# Designing a minibinder against a jacalin-type lectin domain

The target is a jacalin-type lectin domain-containing protein from Musaceae, the banana family; the sequence may cover just one domain. The site is a surface of strands and adjoining loops, mixing aromatic, aliphatic and charged side chains.

Target sequence: MVWKNESQTGEVFIKIGPHGTTNGDEWDDGCLDGVREIFIWHNSTVCSLQFVYDSAGQPVLSDRHGAEDGVNFDTIELEYPSEYLTGLRGQTRRFHGFLTSLMFFSNKRSFGPFGYWEDDREADFQWKVMGDKICGFFGRAQPSYLTAVGIHLRALPKTS

Starting binder, 74 residues: FDLVRYEGMLKYLKHLLKTMKKSGSLYLFNPSGGDFYPERLDMERLEEAIRKIKELLKQAKESPRAKRRRKRRR

All structures and binding effects here are computed predictions, not measurements. Each mutant is made from the baseline, the best binder so far, and compared with it. The starting binder meets the site with its first helix and the loop that follows.

## 1. L26A

Problem: Is L26A predicted to be deleterious to binding?

Solution: Yes, deleterious. Leu26, in the binder's loop, rests against the target's Pro59, Val60 and Leu61. With alanine, the complex cannot be modelled reliably. A methyl group is probably too small to cover this hydrophobic patch.

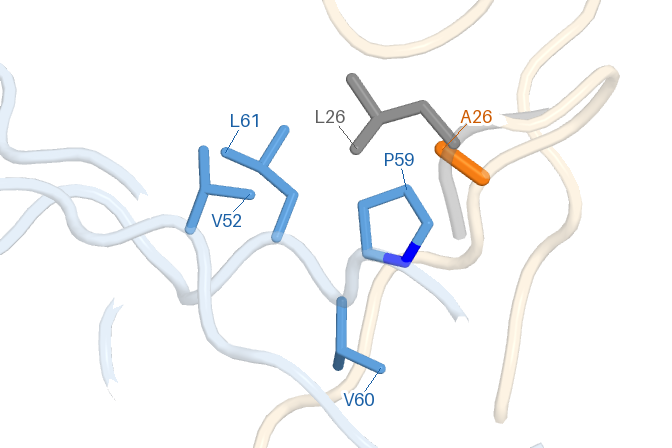
L26A near target Val52, Pro59, Val60 and Leu61, with the old side chain gray, the new one orange and target residues blue. These views use one predicted model apiece and draw its polar contacts as dashes; some don't hold up in repeat predictions, and the text doesn't count them.

## 2. K11F+Y12I+S25V

Problem: How would you characterise the impact of K11F+Y12I+S25V on the modelled bound state?

Solution: It is destabilised, with no dependable pose. In the baseline helix, Lys11 touches target Phe73 and hydrogen-bonds to its backbone. Tyr12 lies against target Phe39, Trp41, Gln50 and Phe73, hydrogen-bonding to Gln50, while the loop's Ser25 bonds to target Gln58. None of the replacement side chains can form hydrogen bonds, but no single mutation can be blamed.

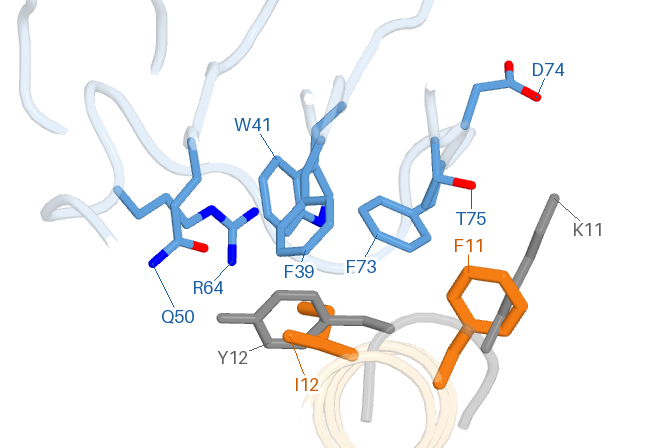
Y12I and K11F near target Phe39, Trp41, Gln50 and Phe73.

## 3. L26F

Problem: What is the predicted binding consequence of L26F?

Solution: Decline. The binder's placement becomes uncertain. Phenylalanine is hydrophobic, but its rigid ring may not fit where leucine meets target Pro59, Val60 and Leu61. Alongside L26A, this suggests that size and shape both matter.

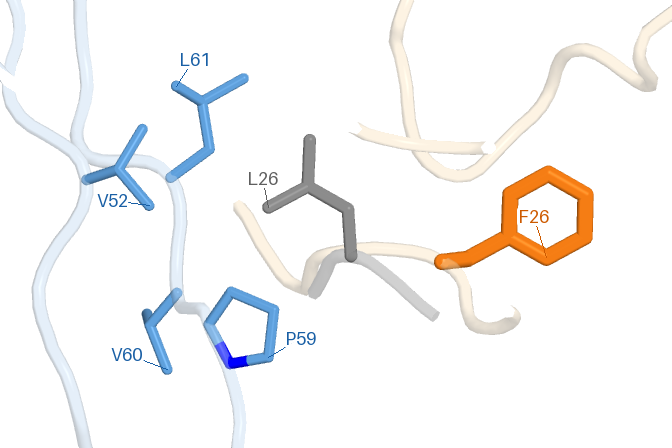
L26F near target Val52, Pro59, Val60 and Leu61.

## 4. K11V

Problem: Is binding expected to get worse or better with K11V?

Solution: Most likely neither. Valine keeps the contact with target Phe73 but loses the hydrogen bond to its backbone, which therefore seems dispensable. Binder Pro31 shifts its contact from target Asp29 to Asp63. The baseline keeps lysine.

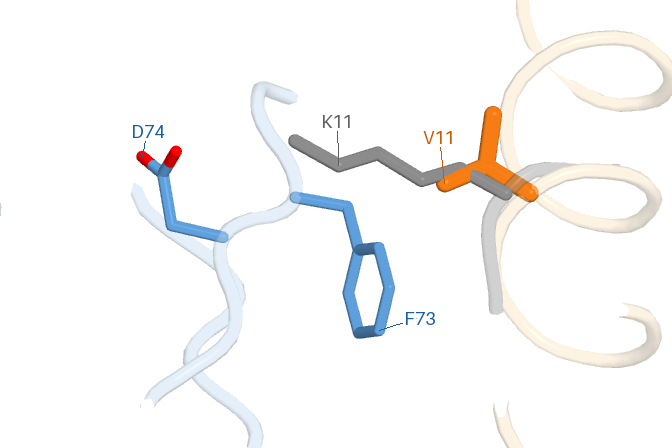
K11V near target Phe73 and Asp74.

## 5. Y12W

Problem: Any predicted binding penalty from Y12W?

Solution: None, and no bonus either. Like tyrosine, tryptophan touches target Phe39, Trp41, Gln50 and Phe73 and hydrogen-bonds to Gln50. Both offer an aromatic face and a hydrogen-bond donor, which plausibly makes them interchangeable here. The baseline is unchanged.

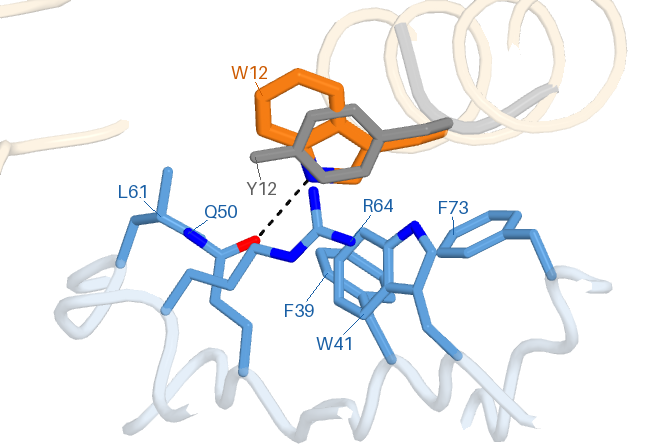
Y12W near target Phe39, Trp41, Gln50 and Phe73.

## 6. R5Y+K11N+Y12I

Problem: Is R5Y+K11N+Y12I predicted to harm binding?

Solution: Yes, and no reliable pose emerges. The mutant gives up the helix's Arg5, which salt-bridges to target Asp69 and touches Gly70, along with Lys11 and Tyr12. Y12I also appears in mutant 2, making the lost aromatic ring a suspect, though it is never tested alone.

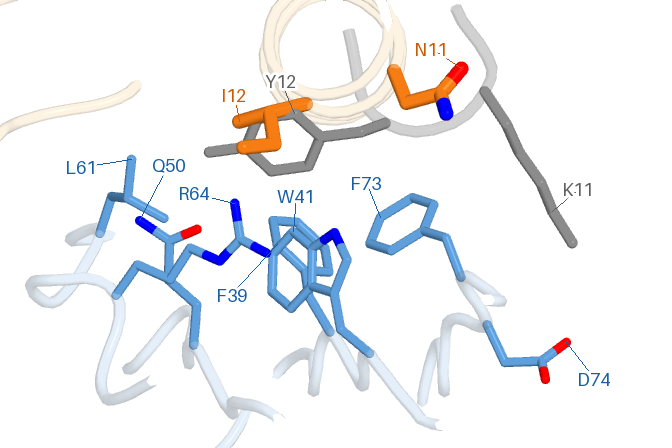
Y12I and K11N near target Phe39, Trp41, Gln50 and Phe73.

## 7. F29M

Problem: What does F29M do to the modelled bound state?

Solution: It stabilises it. In the binder's loop, Phe29 contacts target Asp29, Leu32 and Val60. Methionine keeps these, also reaches Tyr53 and Ser62, and gains a backbone-to-backbone hydrogen bond with target Leu61, although binder Pro31 leaves target Asp29. The flexible side chain may let the loop settle closer against the strand. F29M joins the baseline.

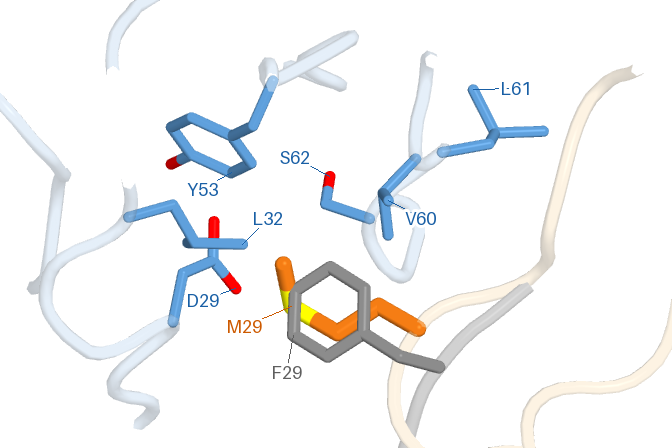
F29M near target Asp29, Leu32, Tyr53, Val60, Leu61 and Ser62.

## 8. L41E

Problem: Describe the predicted effect of L41E on binding.

Solution: Decline. Binder Leu41, in a loop, only grazes target Leu61, and glutamate makes no lasting contact. So small a change at the interface does not explain the result; leucine may help support the binder's own fold.

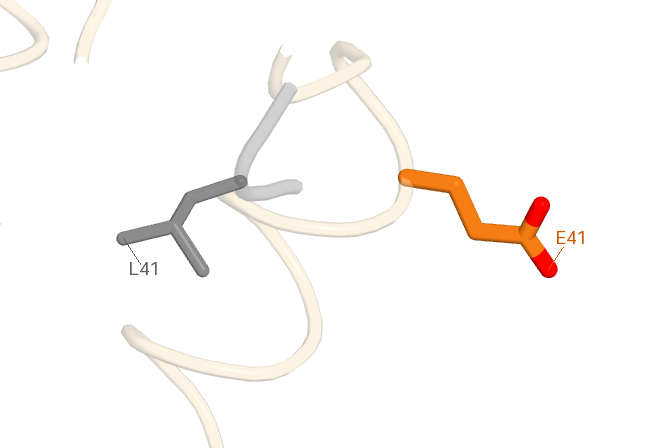
L41E, with the old binder laid onto the new pose and no target residue close enough to draw.

## 9. Y27K

Problem: Does predicted binding get worse or better with Y27K?

Solution: Most likely neither. The loop's Tyr27 leans on target Gln58, and its backbone hydrogen-bonds to those of Pro59 and Leu61. Lysine keeps the backbone bonds, which may suffice here, but loses the Gln58 contact. Binder Ser23 and Ser25 also lose their bonds to target Arg36 and Gln58, respectively. Tyrosine stays.

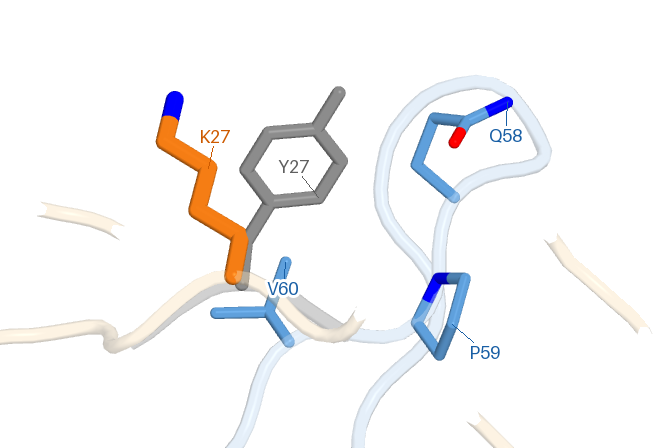
Y27K near target Gln58, Pro59 and Val60.

## 10. R5Y

Problem: Does R5Y carry a predicted binding penalty?

Solution: No, nor a bonus. In this baseline, Arg5 only brushes target Asp69. Tyrosine rests against that residue, while binder Lys11 loses a salt bridge to target Asp74. Position 5 appears peripheral, and arginine stays.

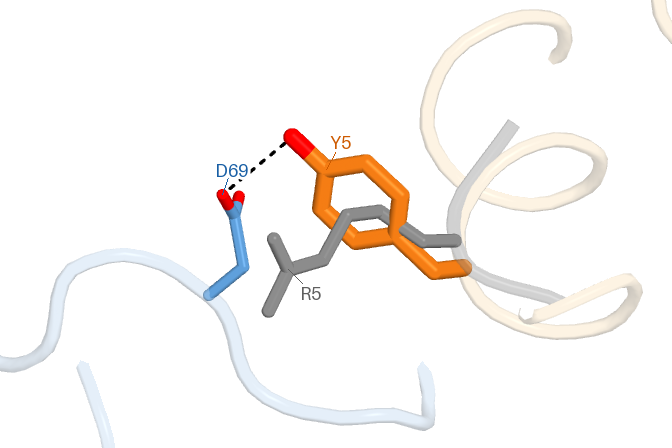
R5Y near target Asp69.

## 11. S23N

Problem: Is S23N expected to be deleterious to binding?

Solution: No; it is advantageous. At the end of the binder's helix, both serine and asparagine hydrogen-bond to target Arg36 and touch Pro59. Binder Lys22 gains a salt bridge with target Glu37, while Lys11 loses target Asp74 and Leu28 loses target Leu61. The longer amide may seat the helix better, but the contacts give no clear explanation. S23N is carried forward.

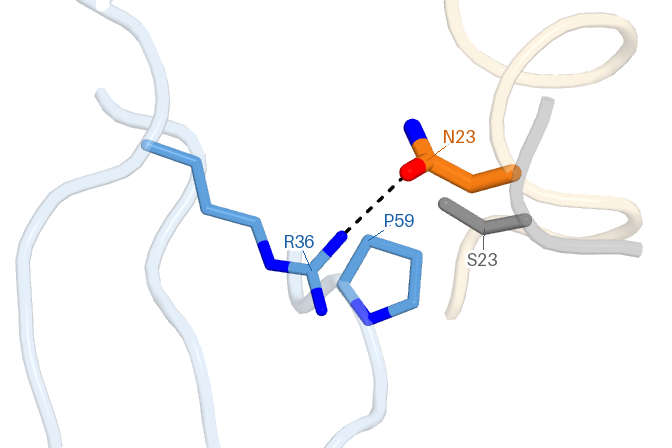
S23N near target Arg36 and Pro59.

## 12. Y27A

Problem: How does Y27A affect the modelled bound state?

Solution: It destabilises it. Alanine retains the backbone bonds to target Pro59 and Leu61, but not tyrosine's contacts with target Trp3 and Gln58. Binder Thr19 and Lys22 lose contacts with target Glu37, and Ser25 its bond to Gln58, although Leu28 regains target Leu61. Backbone pairing alone seems insufficient with so short a side chain.

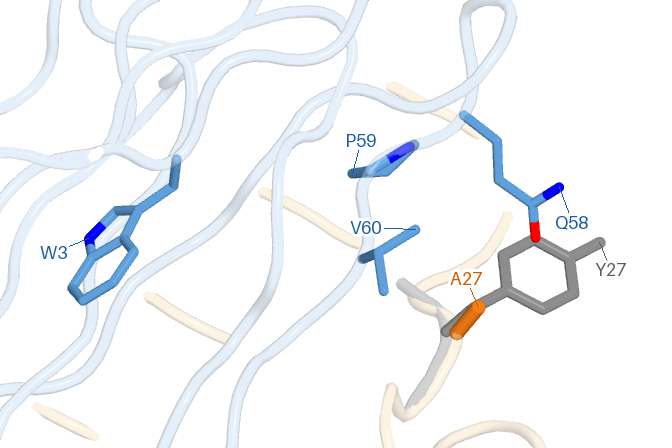
Y27A near target Trp3, Gln58, Pro59 and Val60.

## 13. H15S

Problem: What binding consequence is predicted for H15S?

Solution: None. The helix's His15 hydrogen-bonds to target Glu37 and touches Phe39, Thr75 and Glu77; serine reaches only Phe39. Binder Lys22 loses target Glu37 and Pro38 loses target Trp3, while Lys11 regains its salt bridge with target Asp74, perhaps compensating. Histidine looks replaceable, but remains in the baseline.

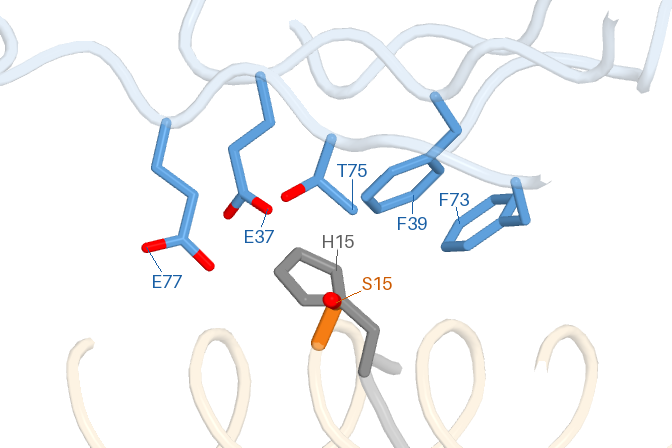
H15S near target Glu37, Phe39, Thr75 and Glu77.

## 14. L41F

Problem: Should we expect worse or better binding with L41F?

Solution: Worse, most likely. Phenylalanine makes no stable contact with the target. Binder Asn30 loses its hold on target Asp63, and Pro38 on target Trp3. Since both a charged and an aromatic replacement fare worse, leucine's shape may matter indirectly, by positioning the loop.

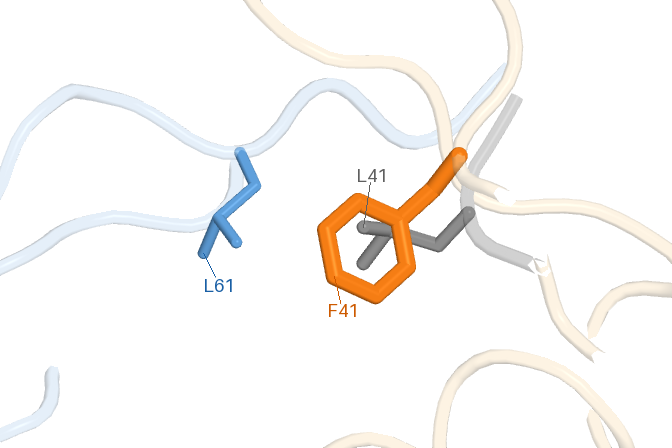
L41F near target Leu61.

## 15. G8L+Y12W+H15Q

Problem: Any computed binding penalty from G8L+Y12W+H15Q?

Solution: None; it's a bonus. All three mutations lie in the helix. Where Gly8 has no persistent contact, leucine reaches target Val71 and Asn72. Trp12 keeps the aromatic contacts and the hydrogen bond to target Gln50, though it no longer packs against that residue. Gln15 retains histidine's contacts and adds a hydrogen bond to target Glu77. Binder Lys18 also gains packing against Glu77, while Pro38 leaves target Trp3.

Added nonpolar surface and an amide suited to the glutamates could both help. Y12W alone is neutral on an earlier baseline and the others are not isolated, so the credit belongs to the set. All three are kept.

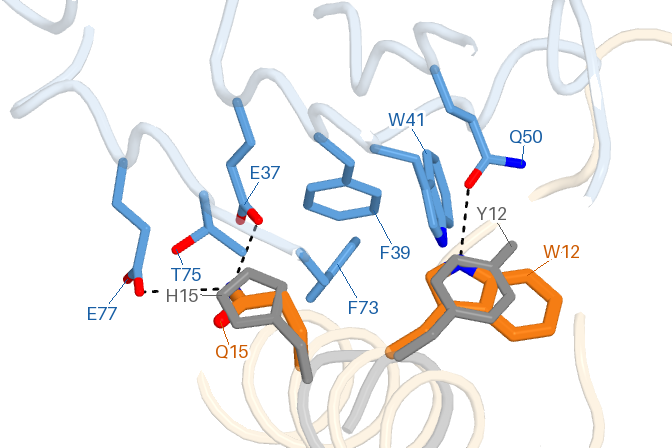
H15Q and Y12W near target Glu37, Phe39, Trp41, Gln50, Phe73 and Glu77.

## 16. Y27K

Problem: On the present baseline, is Y27K predicted to be deleterious to binding?

Solution: Yes, severely. Tyr27 still touches target Gln58 and pairs with the backbone of Pro59 and Leu61, but the lysine mutant has no trustworthy pose. The contacts do not explain the difference from mutant 9. A mutation tolerated on one baseline need not be tolerated on another.

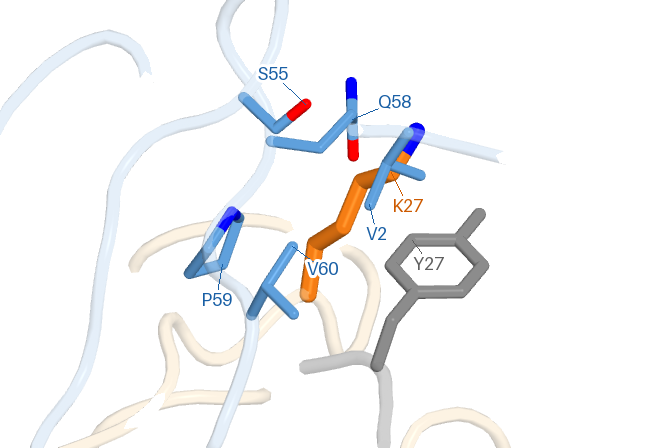
Y27K laid onto the earlier design's pose, near target Gln58, Pro59 and Val60.

## 17. R5M+T19G+L26Q

Problem: How would you characterise the modelled bound state with R5M+T19G+L26Q?

Solution: It is greatly destabilised, and the binder cannot be placed reliably. Arg5 has only a glancing contact with target Asp69, but the helix's Thr19 touches and hydrogen-bonds to target Glu37, and Leu26 covers target Pro59 and Leu61. Glycine removes the hydroxyl and may loosen the helix, while glutamine brings a polar group to a hydrophobic patch. These effects cannot be separated.

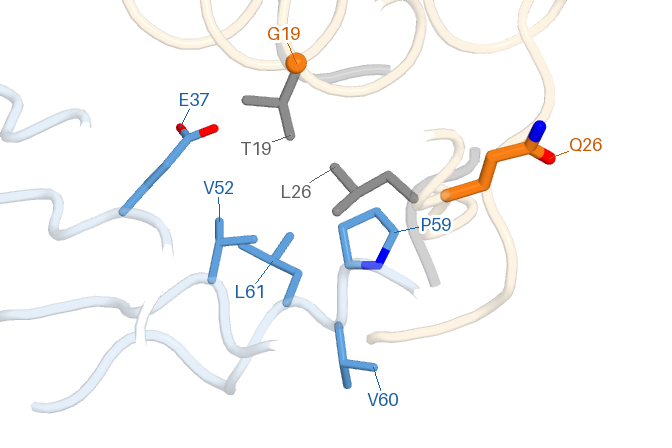
L26Q and T19G laid onto the earlier design's pose, near target Glu37, Pro59 and Leu61.

## 18. L26M

Problem: Give the predicted binding consequence of L26M.

Solution: None. Methionine keeps the contacts with target Pro59 and Leu61 and adds Val52. Binder Gly34 gains a backbone bond with target Asp29, and Phe36 meets target Ser55 and Val60, but Asn30 loses target Asp63. Unlike alanine or phenylalanine, methionine probably mimics leucine's size and pliability well enough. Leucine stays.

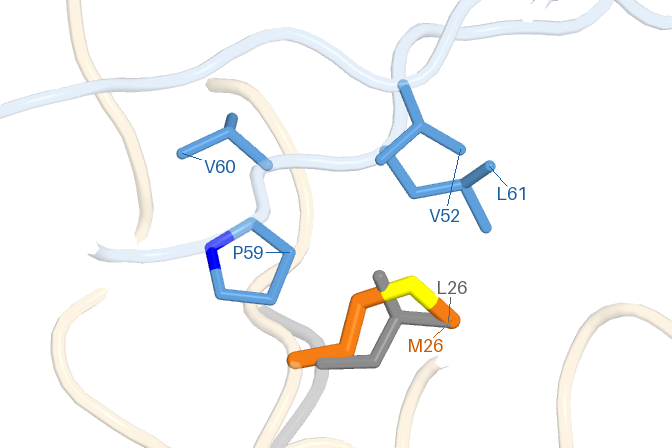
L26M near target Val52, Pro59, Val60 and Leu61.

## The resulting design

The best design is mutant 15, which carries G8L+Y12W+H15Q+S23N+F29M relative to the start. It is predicted to bind far better than the starting binder, with a confidently modelled interface.

Final sequence: FDLVRYELMLKWLKQLLKTMKKNGSLYLMNPSGGDFYPERLDMERLEEAIRKIKELLKQAKESPRAKRRRKRRR

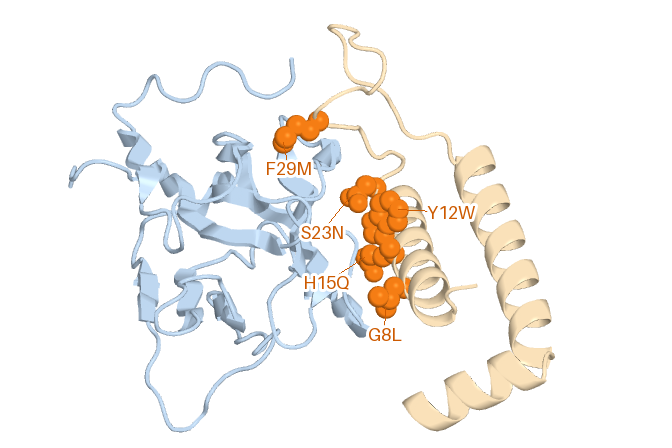
The whole final complex, with the target pale blue, the binder pale orange and side chains that differ from the start as orange spheres.

## What this target wants

Along the binder's helix, the predictions favor an aromatic hydrogen-bond donor, tyrosine or tryptophan, at position 12, facing target Phe39, Trp41, Gln50 and Phe73. Leu8 and Leu16 supply nonpolar contacts on either side. Polar Gln15, Lys18 and Thr19 meet target Glu37 and Glu77, and asparagine is preferred to serine at position 23, beside target Arg36. Positions 5, 11 and 15 each tolerate a substitution.

In the binder's loop, the predictions favor leucine or methionine at 26, tyrosine at 27 and methionine at 29. These cover the target strand from Gln58 to Leu61, with residues 27 and 29 pairing with its backbone. Leu41 is worth keeping despite its scant contact.

The predictions argue against alanine or phenylalanine at 26, alanine or, depending on context, lysine at 27, and glutamate or phenylalanine at 41. Isoleucine at 12, glycine at 19 and glutamine at 26 also warrant caution, though each is tested only in combination.